# Antibody Fv variants against a Dyadobacter dehydratase

The binder, an antibody Fv, covered a mostly β-strand surface of the 3-hydroxyacyl-[acyl-carrier-protein] dehydratase from Dyadobacter, along with part of a helix and an adjoining loop. This surface mixed hydrophobic side chains with polar and charged ones.

Target sequence: MPLSNLYTITTLEQTPEQINCTLQIDAAHPVFQGHFPGSPVLPGVVQLEMVKAVLSKALGKAFALKEMSTCKFLEVLNPTETPQLTIQIQYKGVEPLDVNAVGKHGEKTYFKARASFQSII

Starting design: VH: EVQLVQSGAEVKKPGASVKVSCKASGYTFTNFFIHWVRQAPGQGLEWIGGILPLIGYIIYRRKFQGRVTMTADTSTSTVYMELSSLRSEDTAVYYCARDGEGGLGYWGQGTLVTVSS VL: DVQVTQSPSSLSASVGDRVTITCRSSQSPTFPNEDDGISWYLHKPGKAPQLLIYEVSNLASGVPDRFSGSGSGTDFTLTISSLQPEDFATYYCMQEFKVPLTFGQGTKVEIK

This is the structural model for those sequences.
Amino acid sequence: MPLSNLYTITTLEQTPEQINCTLQIDAAHPVFQGHFPGSPVLPGVVQLEMVKAVLSKALGKAFALKEMSTCKFLEVLNPTETPQLTIQIQYKGVEPLDVNAVGKHGEKTYFKARASFQSII
Amino acid sequence: EVQLVQSGAEVKKPGASVKVSCKASGYTFTNFFIHWVRQAPGQGLEWIGGILPLIGYIIYRRKFQGRVTMTADTSTSTVYMELSSLRSEDTAVYYCARDGEGGLGYWGQGTLVTVSS
Amino acid sequence: DVQVTQSPSSLSASVGDRVTITCRSSQSPTFPNEDDGISWYLHKPGKAPQLLIYEVSNLASGVPDRFSGSGSGTDFTLTISSLQPEDFATYYCMQEFKVPLTFGQGTKVEIK
């Protein structure tokens, strides 16, 4: 499934231990015609890829998942109704990089994940 | 309503294998970890491993590495745990559990596996 | 691995008593200010465990408010403010901030 231009990072604020990022989602992206006809849904796998993309942009490295202890998708995101997602990341360490990520918009929490990543050289 | 329904009790000989099923309903099956936890007689709760069907991610407790296999069938919303080379100390009630908002929020009814010579 | 040790192993109490169970982890959570990854469970013979408290202090849905959780760092507490007859059970804490997920050895609460 081609994901190019599906989302863009619009703001990114970073401290040594935290990243706060806002992403815009293109509700007109062709992926939503197939996922799902008449009821567009942002796939959970894309939400995980957003976490990696945010980490890469903030830290200047490419990352691969090493280990995951929790991952849950608590709300369905319809990009027509909710074209924006805020991802909040706590991070610590280097190899591995420990990550706690939460995706939110308004009062809804869309996903939570706790994982470790390793850099790809 | 989230429900996890497990297969029935099993009696096995040492050296055999057992495969326990956990059928999920009431939520988007692929979007949450399913964990397996057991309790042997007179013992506490012990985590065996977990599977996230969305990305096919599987993690096992090291103690069980090499003897346990977890699989998911998205067409039936069912997770399986197979434990091989059974020993008497594998006698336990085996639970599947789904992540909640935090912790293990939803539990199957348990499956008693008895290993006896 | 992260070890989780409960205290006491068992206790006897009367209906209406305040009960406190402690849980100590061998390591601090990686991110102590948000997701401490400590949860508490009630387990009765012949039944599945029941989640009471998640993320240290959040009451799980449908759980009575006589149950509360607190703690930080490596020290965590489950409190039952006024013990009821149905609270006879074994209680477990669990950490999930590191793999493998680990439970305490359990605390059996007996009603006098």
């Amino acid at each position: 499934m081609p994901l190019s231009n599906l989302y863009t990072i619009t703001t990114l604020e970073q401290t040594p231990e935290q990243i706060n990022c806002t992403l815009q989602i293109d509700a007109a992206h062709p992926v939503f015609q197939g996922h799902f006809p008449g009821s567009p849904v942002l796939p959970g796998v894309v939400q995980l890829e957003m976490v990696k993309a945010v980490l890469s942009k903030a830290l200047g490295k490419a990352f691969a998942l090493k280990e995951m202890s929790t991952c849950k998708f608590l709300e369905v995101l319809n990009p027509t109704e909710t074209p924006q997602l805020t991802i909040q990341i706590q991070y610590k360490g280097v190899e591995p990089l420990d990550v706690n990520a939460v995706g939110k918009h308004g009062e809804k929490t869309y996903f939570k994940a706790r994982a470790s990543f390793q850099s790809i050289i | 309503e989230v429900q996890l329904v497990q297969s029935g009790a099993e009696v096995k000989k040492p050296g055999a294998s057992v495969k326990v099923s956990c059928k999920a309903s009431g939520y988007t099956f692929t979007n949450f970890f399913i964990h397996w936890v057991r309790q042997a007689p007179g013992q506490g709760l012990e985590w065996i491993g977990g599977i996230l069907p969305l990305i096919g991610y599987i993690i096992y407790r090291r103690k069980f590495q090499g003897r346990v296999t977890m699989t998911a069938d998205t067409s039936t919303s069912t997770v399986y745990m197979e434990l091989s080379s059974l020993r008497s100390e594998d006698t336990a009630v085996y639970y599947c559990a789904r992540d909640g908002e935090g912790g293990l929020g939803y539990w199957g009814q348990g499956t008693l596996v008895t290993v006896s010579s | 691995d992260v070890q989780v040790t409960q205290s006491p192993s068992s206790l006897s109490a009367s209906v209406g008593d305040r009960v406190t169970i402690t849980c100590r982890s061998s390591q601090s959570p990686t991110f102590p200010n948000e997701d401490d990854g400590i949860s508490w469970y009630l387990h009765k013979p012949g039944k599945a465990p029941q989640l009471l408290i998640y993320e240290v202090s959040n009451l799980a849905s449908g759980v009575p408010d006589r149950f509360s959780g607190s703690g930080s760092g490596t020290d965590f507490t489950l409190t039952i403010s006024s013990l009821q007859p149905e609270d006879f059970a074994t209680y477990y804490c669990m950490q999930e901030f590191k793999v493998p997920l680990t439970f305490g050895q359990g605390t059996k609460v007996e009603i006098k």

Nothing was measured in a lab: every structure and every effect came from computation. Numbering runs sequentially along each chain and follows no antibody scheme. Binder residues are marked VH or VL, and unmarked residues belong to the target. Each mutant was made from, and compared with, the best design up to that point, called the working design.

## VH Y57V/E101D

VH Tyr57, in CDR-H2, lay against Leu65, Glu67 and Met68 and hydrogen-bonded to the Met68 backbone. VH Glu101, in CDR-H3, bonded to Lys72 through its own backbone. For Y57V/E101D, predicted affinity was flagged as down, and the mutant was dropped.

VH Val57 only grazed Leu65 and Met68, VH Asp101 had no lasting contact, and VH Asn31 lost its backbone bond to Phe73. Valine lacks tyrosine's reach and hydroxyl, a plausible cause, although the two edits were not separated.

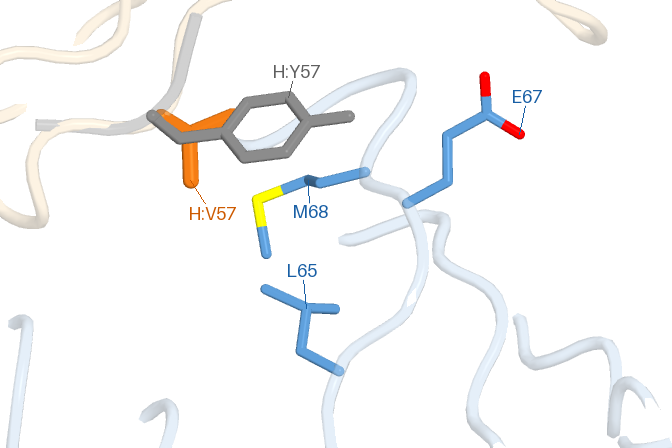
VH Y57V beside Leu65, Glu67 and Met68, with the old side chain gray, the new one orange and the target's residues blue. These views use one predicted model apiece and draw its polar contacts as dashes; the text follows the consensus of the predictions, so the two can differ.

## VH T28I and VL E34S

VH Thr28, in CDR-H1, had no consistent partner, while VL Glu34, in CDR-L1, rested against Gln90. Per the model, T28I/E34S probably enhanced recognition of the target, and both edits entered the working design.

VL Ser34 hydrogen-bonded to Gln90, and neighbouring VL Asp35 exchanged its backbone bond to Arg114 for a salt bridge. VH Ile28 just reached Val76. A small hydroxyl side chain may have suited the glutamine better, but either edit could have contributed.

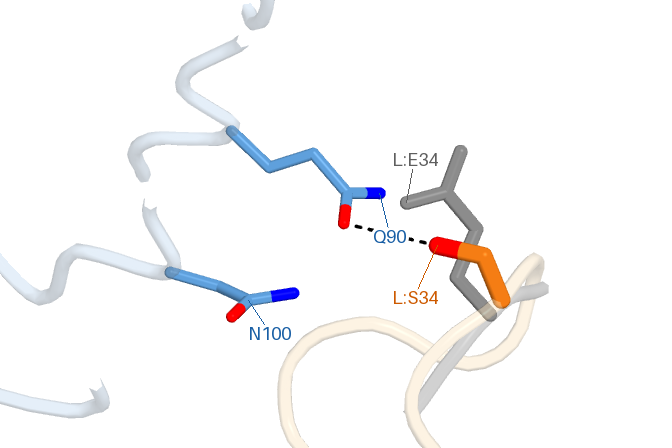
VL E34S with target Gln90 and Asn100.

## VH H35L/E101W

In the working design, VH His35 of CDR-H1 brushed Ser69, and VH Glu101 lightly touched Lys72, Leu74 and Lys112. With H35L/E101W present, the binder's hold was predicted to loosen, so neither edit was kept.

VH Trp101 leaned on Leu74 and Thr109, while VH Leu35 made no regular contact. Losing the histidine may have outweighed the added packing, or the bulky tryptophan may have carried its own cost.

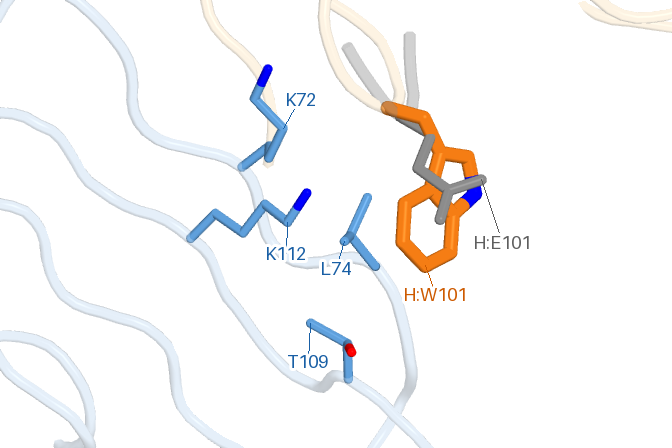
VH E101W with target Lys72, Leu74, Thr109 and Lys112.

## VH F33W and VL F31Y

VH Phe33 sat against Met68, Thr70 and Cys71, and VL Phe31 spanned Gln90, Tyr91, Lys92, Asp98, Val99 and Asn100. The computed effect of F33W/F31Y was a much looser hold, and the mutant was discarded.

VH Trp33 hydrogen-bonded to the Cys71 backbone but gave up Met68 and Thr70. VL Tyr31 lay against only Asp98 and Arg114, and the backbone bond between VH Asn31 and Phe73 disappeared. The larger rings probably disturbed a close fit, in unknown shares.

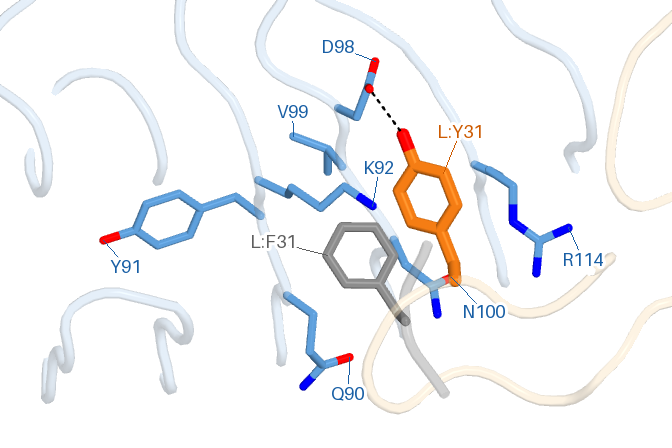
VL F31Y with target Gln90 to Lys92, Asp98 to Asn100, and Arg114.

## VH F32Y/L54T

VH Phe32, in CDR-H1, contacted Lys72 and Leu74. VH Leu54, in CDR-H2, met Phe73 and the helix residues Gly44 and Val45. Per the model, binding after F32Y/L54T moved downward, and the working design stood.

VH Tyr32 merely skimmed Phe73 and Leu74, and VH Thr54 no longer reached Val45. Both edits put a hydroxyl where a nonpolar side chain had been packing, which may explain the loss.

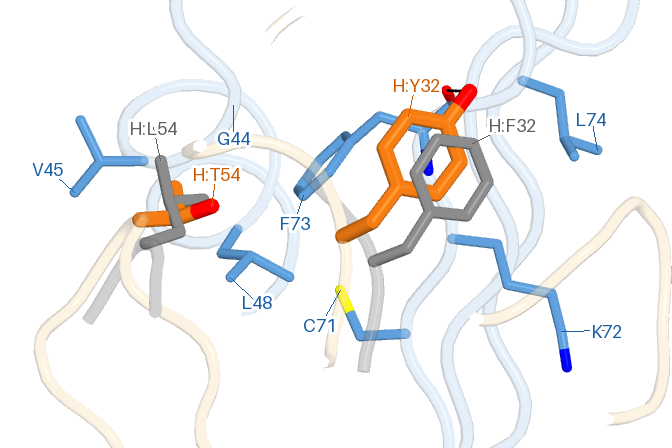
VH F32Y/L54T with target Gly44, Val45, Leu48 and Cys71 to Leu74.

## VH N31V

VH Asn31, in CDR-H1, rested on Phe73, and their backbones shared a hydrogen bond. The affinity prediction for N31V came out lower, and the edit was left behind.

VH Val31 still touched Phe73, but the hydrogen bond was gone. Valine branches close to the main chain and may have disfavoured the loop shape needed for that pairing.

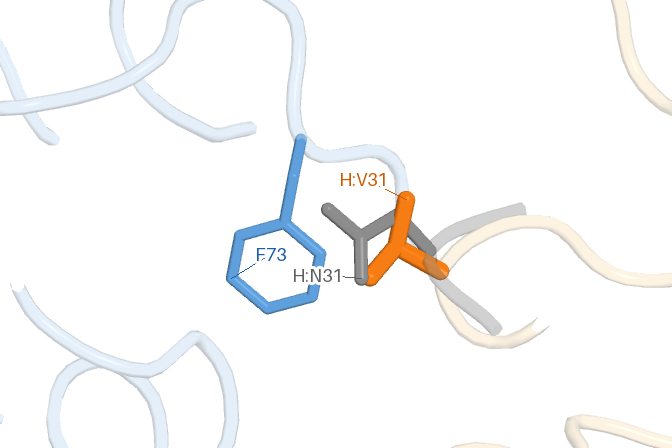
VH N31V with target Phe73.

## VH Y57I and VL D35E

VH Tyr57 covered Leu65, Glu67 and Met68 and bonded to the Met68 backbone. VL Asp35 hydrogen-bonded to Asn100 and formed a salt bridge with Arg114. According to the model, Y57I/D35E probably impaired recognition, and the pair was not retained.

VH Ile57 kept only the packing against Met68. VL Glu35 held Arg114 but lost Asn100, and the salt bridge from VH Asp99 to Lys72 also broke. Each edit removed a hydrogen bond, so both were plausible causes.

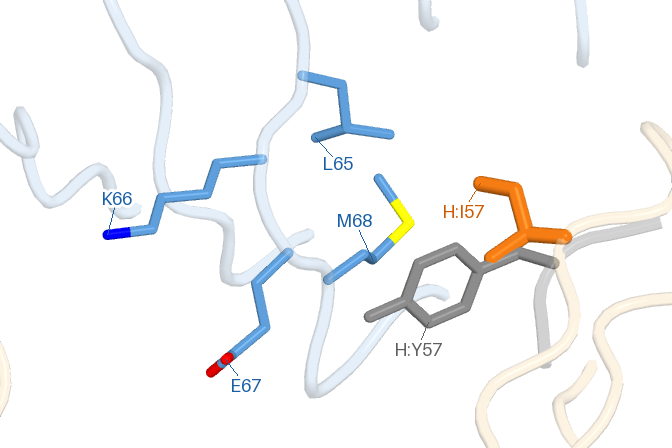
VH Y57I with target Leu65 to Met68.

## VH L52F and VL T30P

VH Leu52, in CDR-H2, touched Cys71. VL Thr30, in CDR-L1, lay against Asp98 and bonded to Lys92 through its own backbone. Provided L52F/T30P was present, the hold was expected to tighten, and this mutant became the working design.

VH Phe52 reached Met68, Cys71 and Phe73, whereas VL Pro30 kept only a faint contact with Lys92. An aromatic ring suits such sulfur-containing and aromatic neighbours, so fuller packing was a likely reason. Proline might also have stiffened its loop, and neither edit was tested alone.

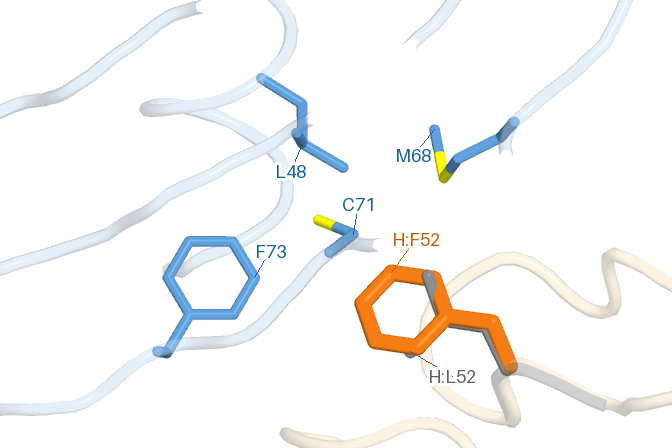
VH L52F with target Leu48, Met68, Cys71 and Phe73.

## VH H35T

VH His35 made only a glancing contact with Ser69. The modelled effect of H35T was a looser hold, so the histidine stayed.

VH Thr35 had no stable target contact, a difference too small to explain the result. Since the mutant carrying leucine here also fell behind, the histidine may have helped support the binding loops.

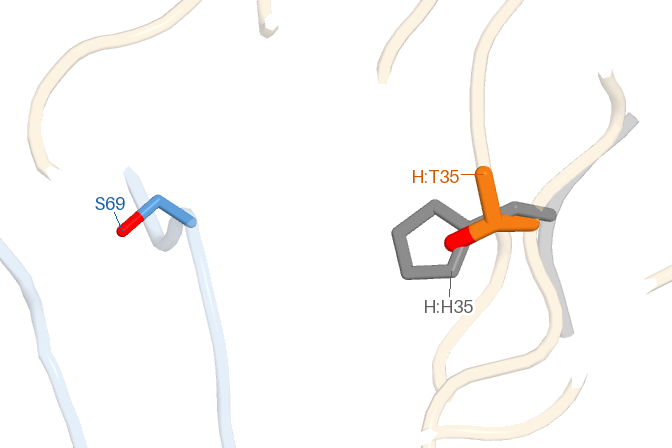
VH H35T with target Ser69.

## VH N31W and VL F31Y

VH Asn31 paired with the Phe73 backbone, and VL Phe31 lay across Gln90 to Lys92 and Asp98 to Asn100. Predicted binding after N31W/F31Y moved neither clearly up nor down, and the working design was unchanged.

VH Trp31 preserved the backbone bond, unlike valine, and added contacts with Glu75 and Val76. VL Tyr31 covered only Val99 and Asn100 but bonded to the Val99 backbone, while VL Lys98 gained a salt bridge to Asp98. Gains and losses may have cancelled, or both edits may have been nearly neutral.

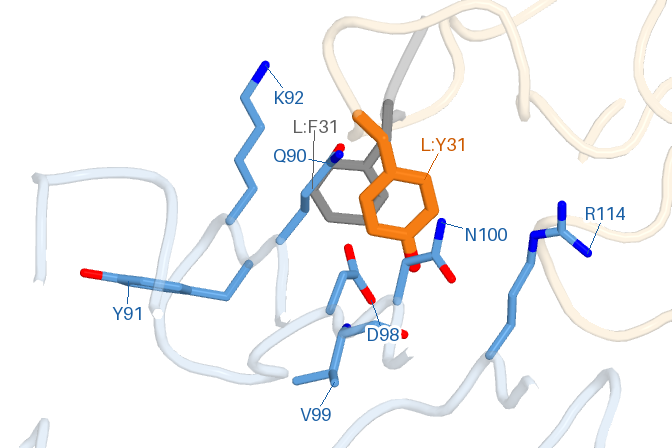
VL F31Y near target Gln90 to Lys92, Asp98 to Asn100, and Arg114.

## VL L101H

VL Leu101, in CDR-L3, scarcely reached Ser69. For L101H, computed affinity was flagged as up, and the edit was carried forward.

VL His101 hydrogen-bonded to the Ser69 backbone, and the backbone of VH Glu101 regained its bond to Lys72. Histidine probably helped by satisfying a main-chain polar group on the target strand, which a leucine side chain cannot do.

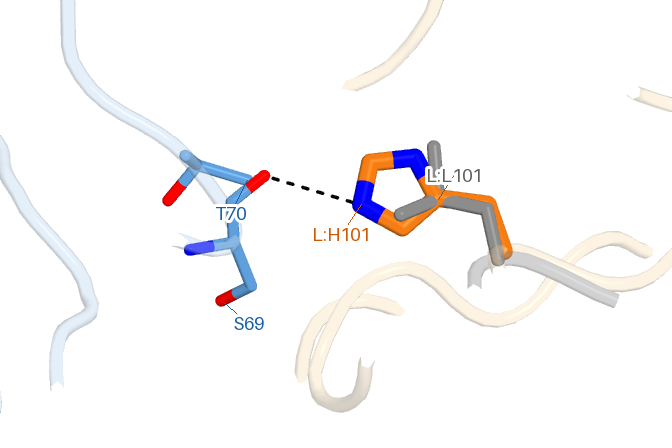
VL L101H with target Ser69 and Thr70.

## VH E101V

VH Glu101 now touched Leu74 and bonded through its backbone to Lys72 and Lys112. Per the model, E101V probably left recognition intact, and the working design kept the glutamate.

VH Val101 lost the Leu74 contact but retained both hydrogen bonds. The position seemed to act mainly through its backbone, with little need for a negative charge despite the nearby lysines.

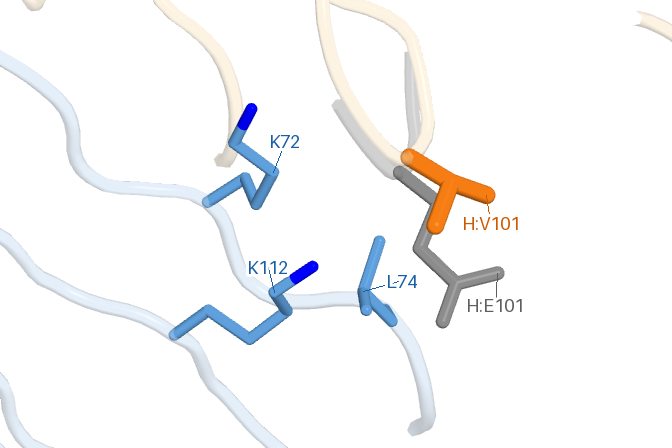
VH E101V with target Lys72, Leu74 and Lys112.

## VH I55W

VH Ile55, in CDR-H2, sat against Met68. With I55W in place, the hold was predicted to loosen, and the mutant was set aside.

VH Trp55 reached Val45 and Leu48 as well as Met68, so the contacts alone did not account for the decline. The large ring may have crowded the helix or strained its own loop.

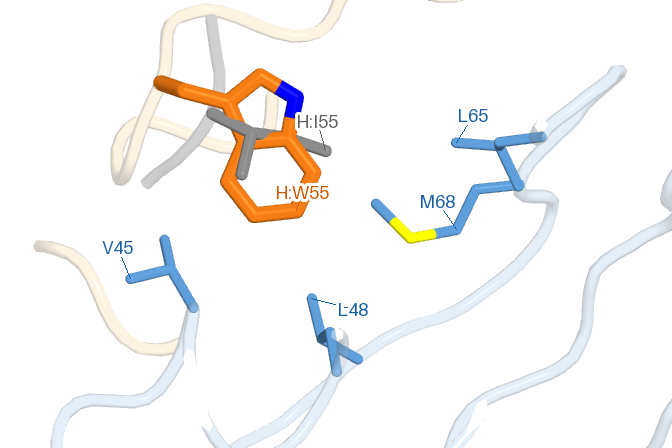
VH I55W with target Val45, Leu48, Leu65 and Met68.

## VH I59Y/G100Y

VH Ile59, in CDR-H2, grazed Met68, and the backbone of VH Gly100, in CDR-H3, bonded to Lys72. I59Y/G100Y left the modelled hold neither appreciably tighter nor looser and was not adopted.

VH Tyr59 only brushed Glu67, and VH Tyr100 brushed Lys72 without the hydrogen bond. Both rings apparently found room but little to engage.

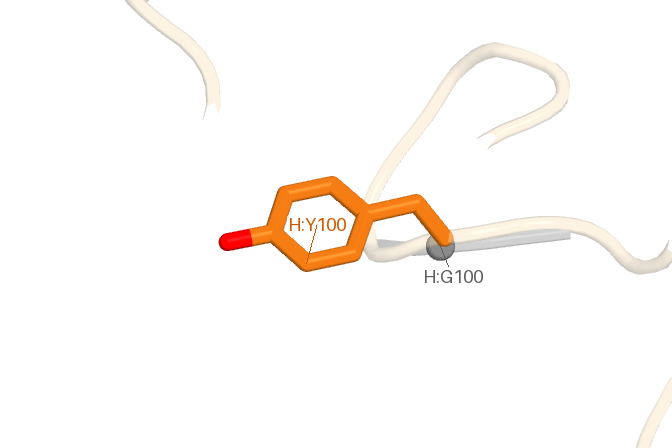
VH G100Y, with no target residue close enough to be drawn.

## VH Y57P/G102R

VH Tyr57 lay along Glu67 and Met68, still bonded to the Met68 backbone, while VH Gly102 of CDR-H3 lightly touched Lys72. Per the model, binding after Y57P/G102R moved sharply downward, and both edits were rejected.

VH Pro57 hardly met Met68, and VH Arg102 found no steady partner. VH Phe32 lost Lys72 and Leu74, and VH Phe33 lost Thr70, although contacts with Val45 and Val76 formed elsewhere. Removing the tyrosine probably hurt, and a distorted loop or a positive charge near Lys72 could have added to the damage.

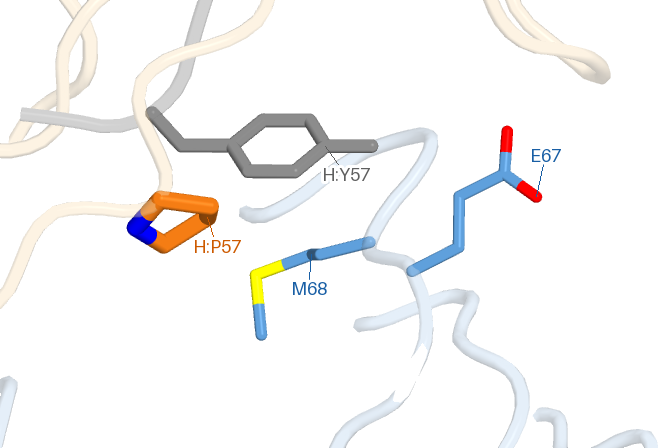
VH Y57P with target Glu67 and Met68.

## VH Y57F and VL H101L

VH Tyr57 and VL His101 each hydrogen-bonded to the target backbone, at Met68 and Ser69 respectively. For Y57F/H101L, predicted affinity was flagged as far down, and the working design remained.

VH Phe57 still covered Leu65, Glu67 and Met68, and VL Leu101 skimmed Ser69, but both bonds were absent. Ring packing apparently could not replace them. Undoing the favourable histidine edit likely explained part of the fall, so the tyrosine hydroxyl's own share remained uncertain.

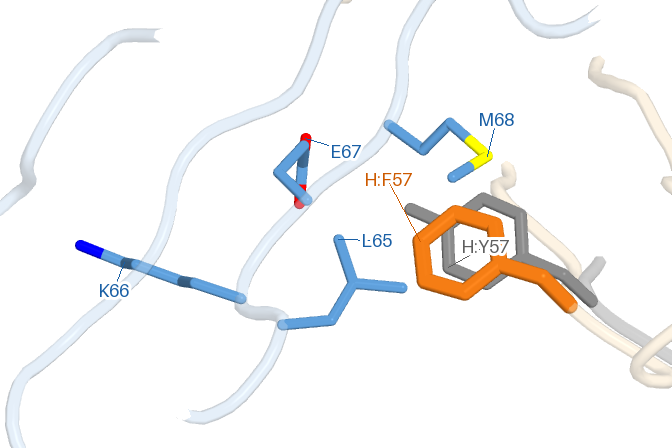
VH Y57F with target Leu65 to Met68.

## VH T28I/L52F with VL T30P/E34S/L101H

The best design overall combined these five edits. It ranked far above the start, and its interface was predicted with confidence.

Final design: VH: EVQLVQSGAEVKKPGASVKVSCKASGYIFTNFFIHWVRQAPGQGLEWIGGIFPLIGYIIYRRKFQGRVTMTADTSTSTVYMELSSLRSEDTAVYYCARDGEGGLGYWGQGTLVTVSS VL: DVQVTQSPSSLSASVGDRVTITCRSSQSPPFPNSDDGISWYLHKPGKAPQLLIYEVSNLASGVPDRFSGSGSGTDFTLTISSLQPEDFATYYCMQEFKVPHTFGQGTKVEIK

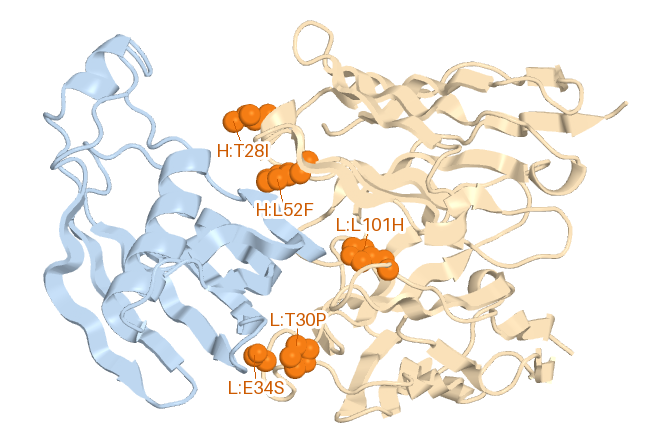
The whole final complex, with the target pale blue, the binder pale orange and side chains that differ from the start as orange spheres.

## What the target wanted from a binder

The predictions favoured a binder that followed the target from Glu67 to Phe73 and hydrogen-bonded to its backbone. VH Tyr57 and VL His101 did this with polar rings. VH position 31 used its main chain, keeping the bond with asparagine or tryptophan but not valine.

Around those bonds, the preferred designs had fitted hydrophobic side chains: VH Phe33, Phe52 and Ile55 over the Met68 and Cys71 patch, VH Leu54 against the helix, and VH Phe32 beside Lys72 and Leu74. VL Phe31 spread over the neighbouring strands, with a small polar VL Ser34 at Gln90. The acidic VH Asp99 and VL Glu55 paired with Lys72 and Lys112, though neither was varied.

The predictions argued against replacing VH His35 or placing tryptophan at VH position 55. Every mutant lacking VH Tyr57 also fell behind, as did those with VH Trp33 or hydroxyls at VH positions 32 and 54, although all of these came as paired edits. Extra bulk was no dependable route to tighter predicted binding, even when it touched more of the target.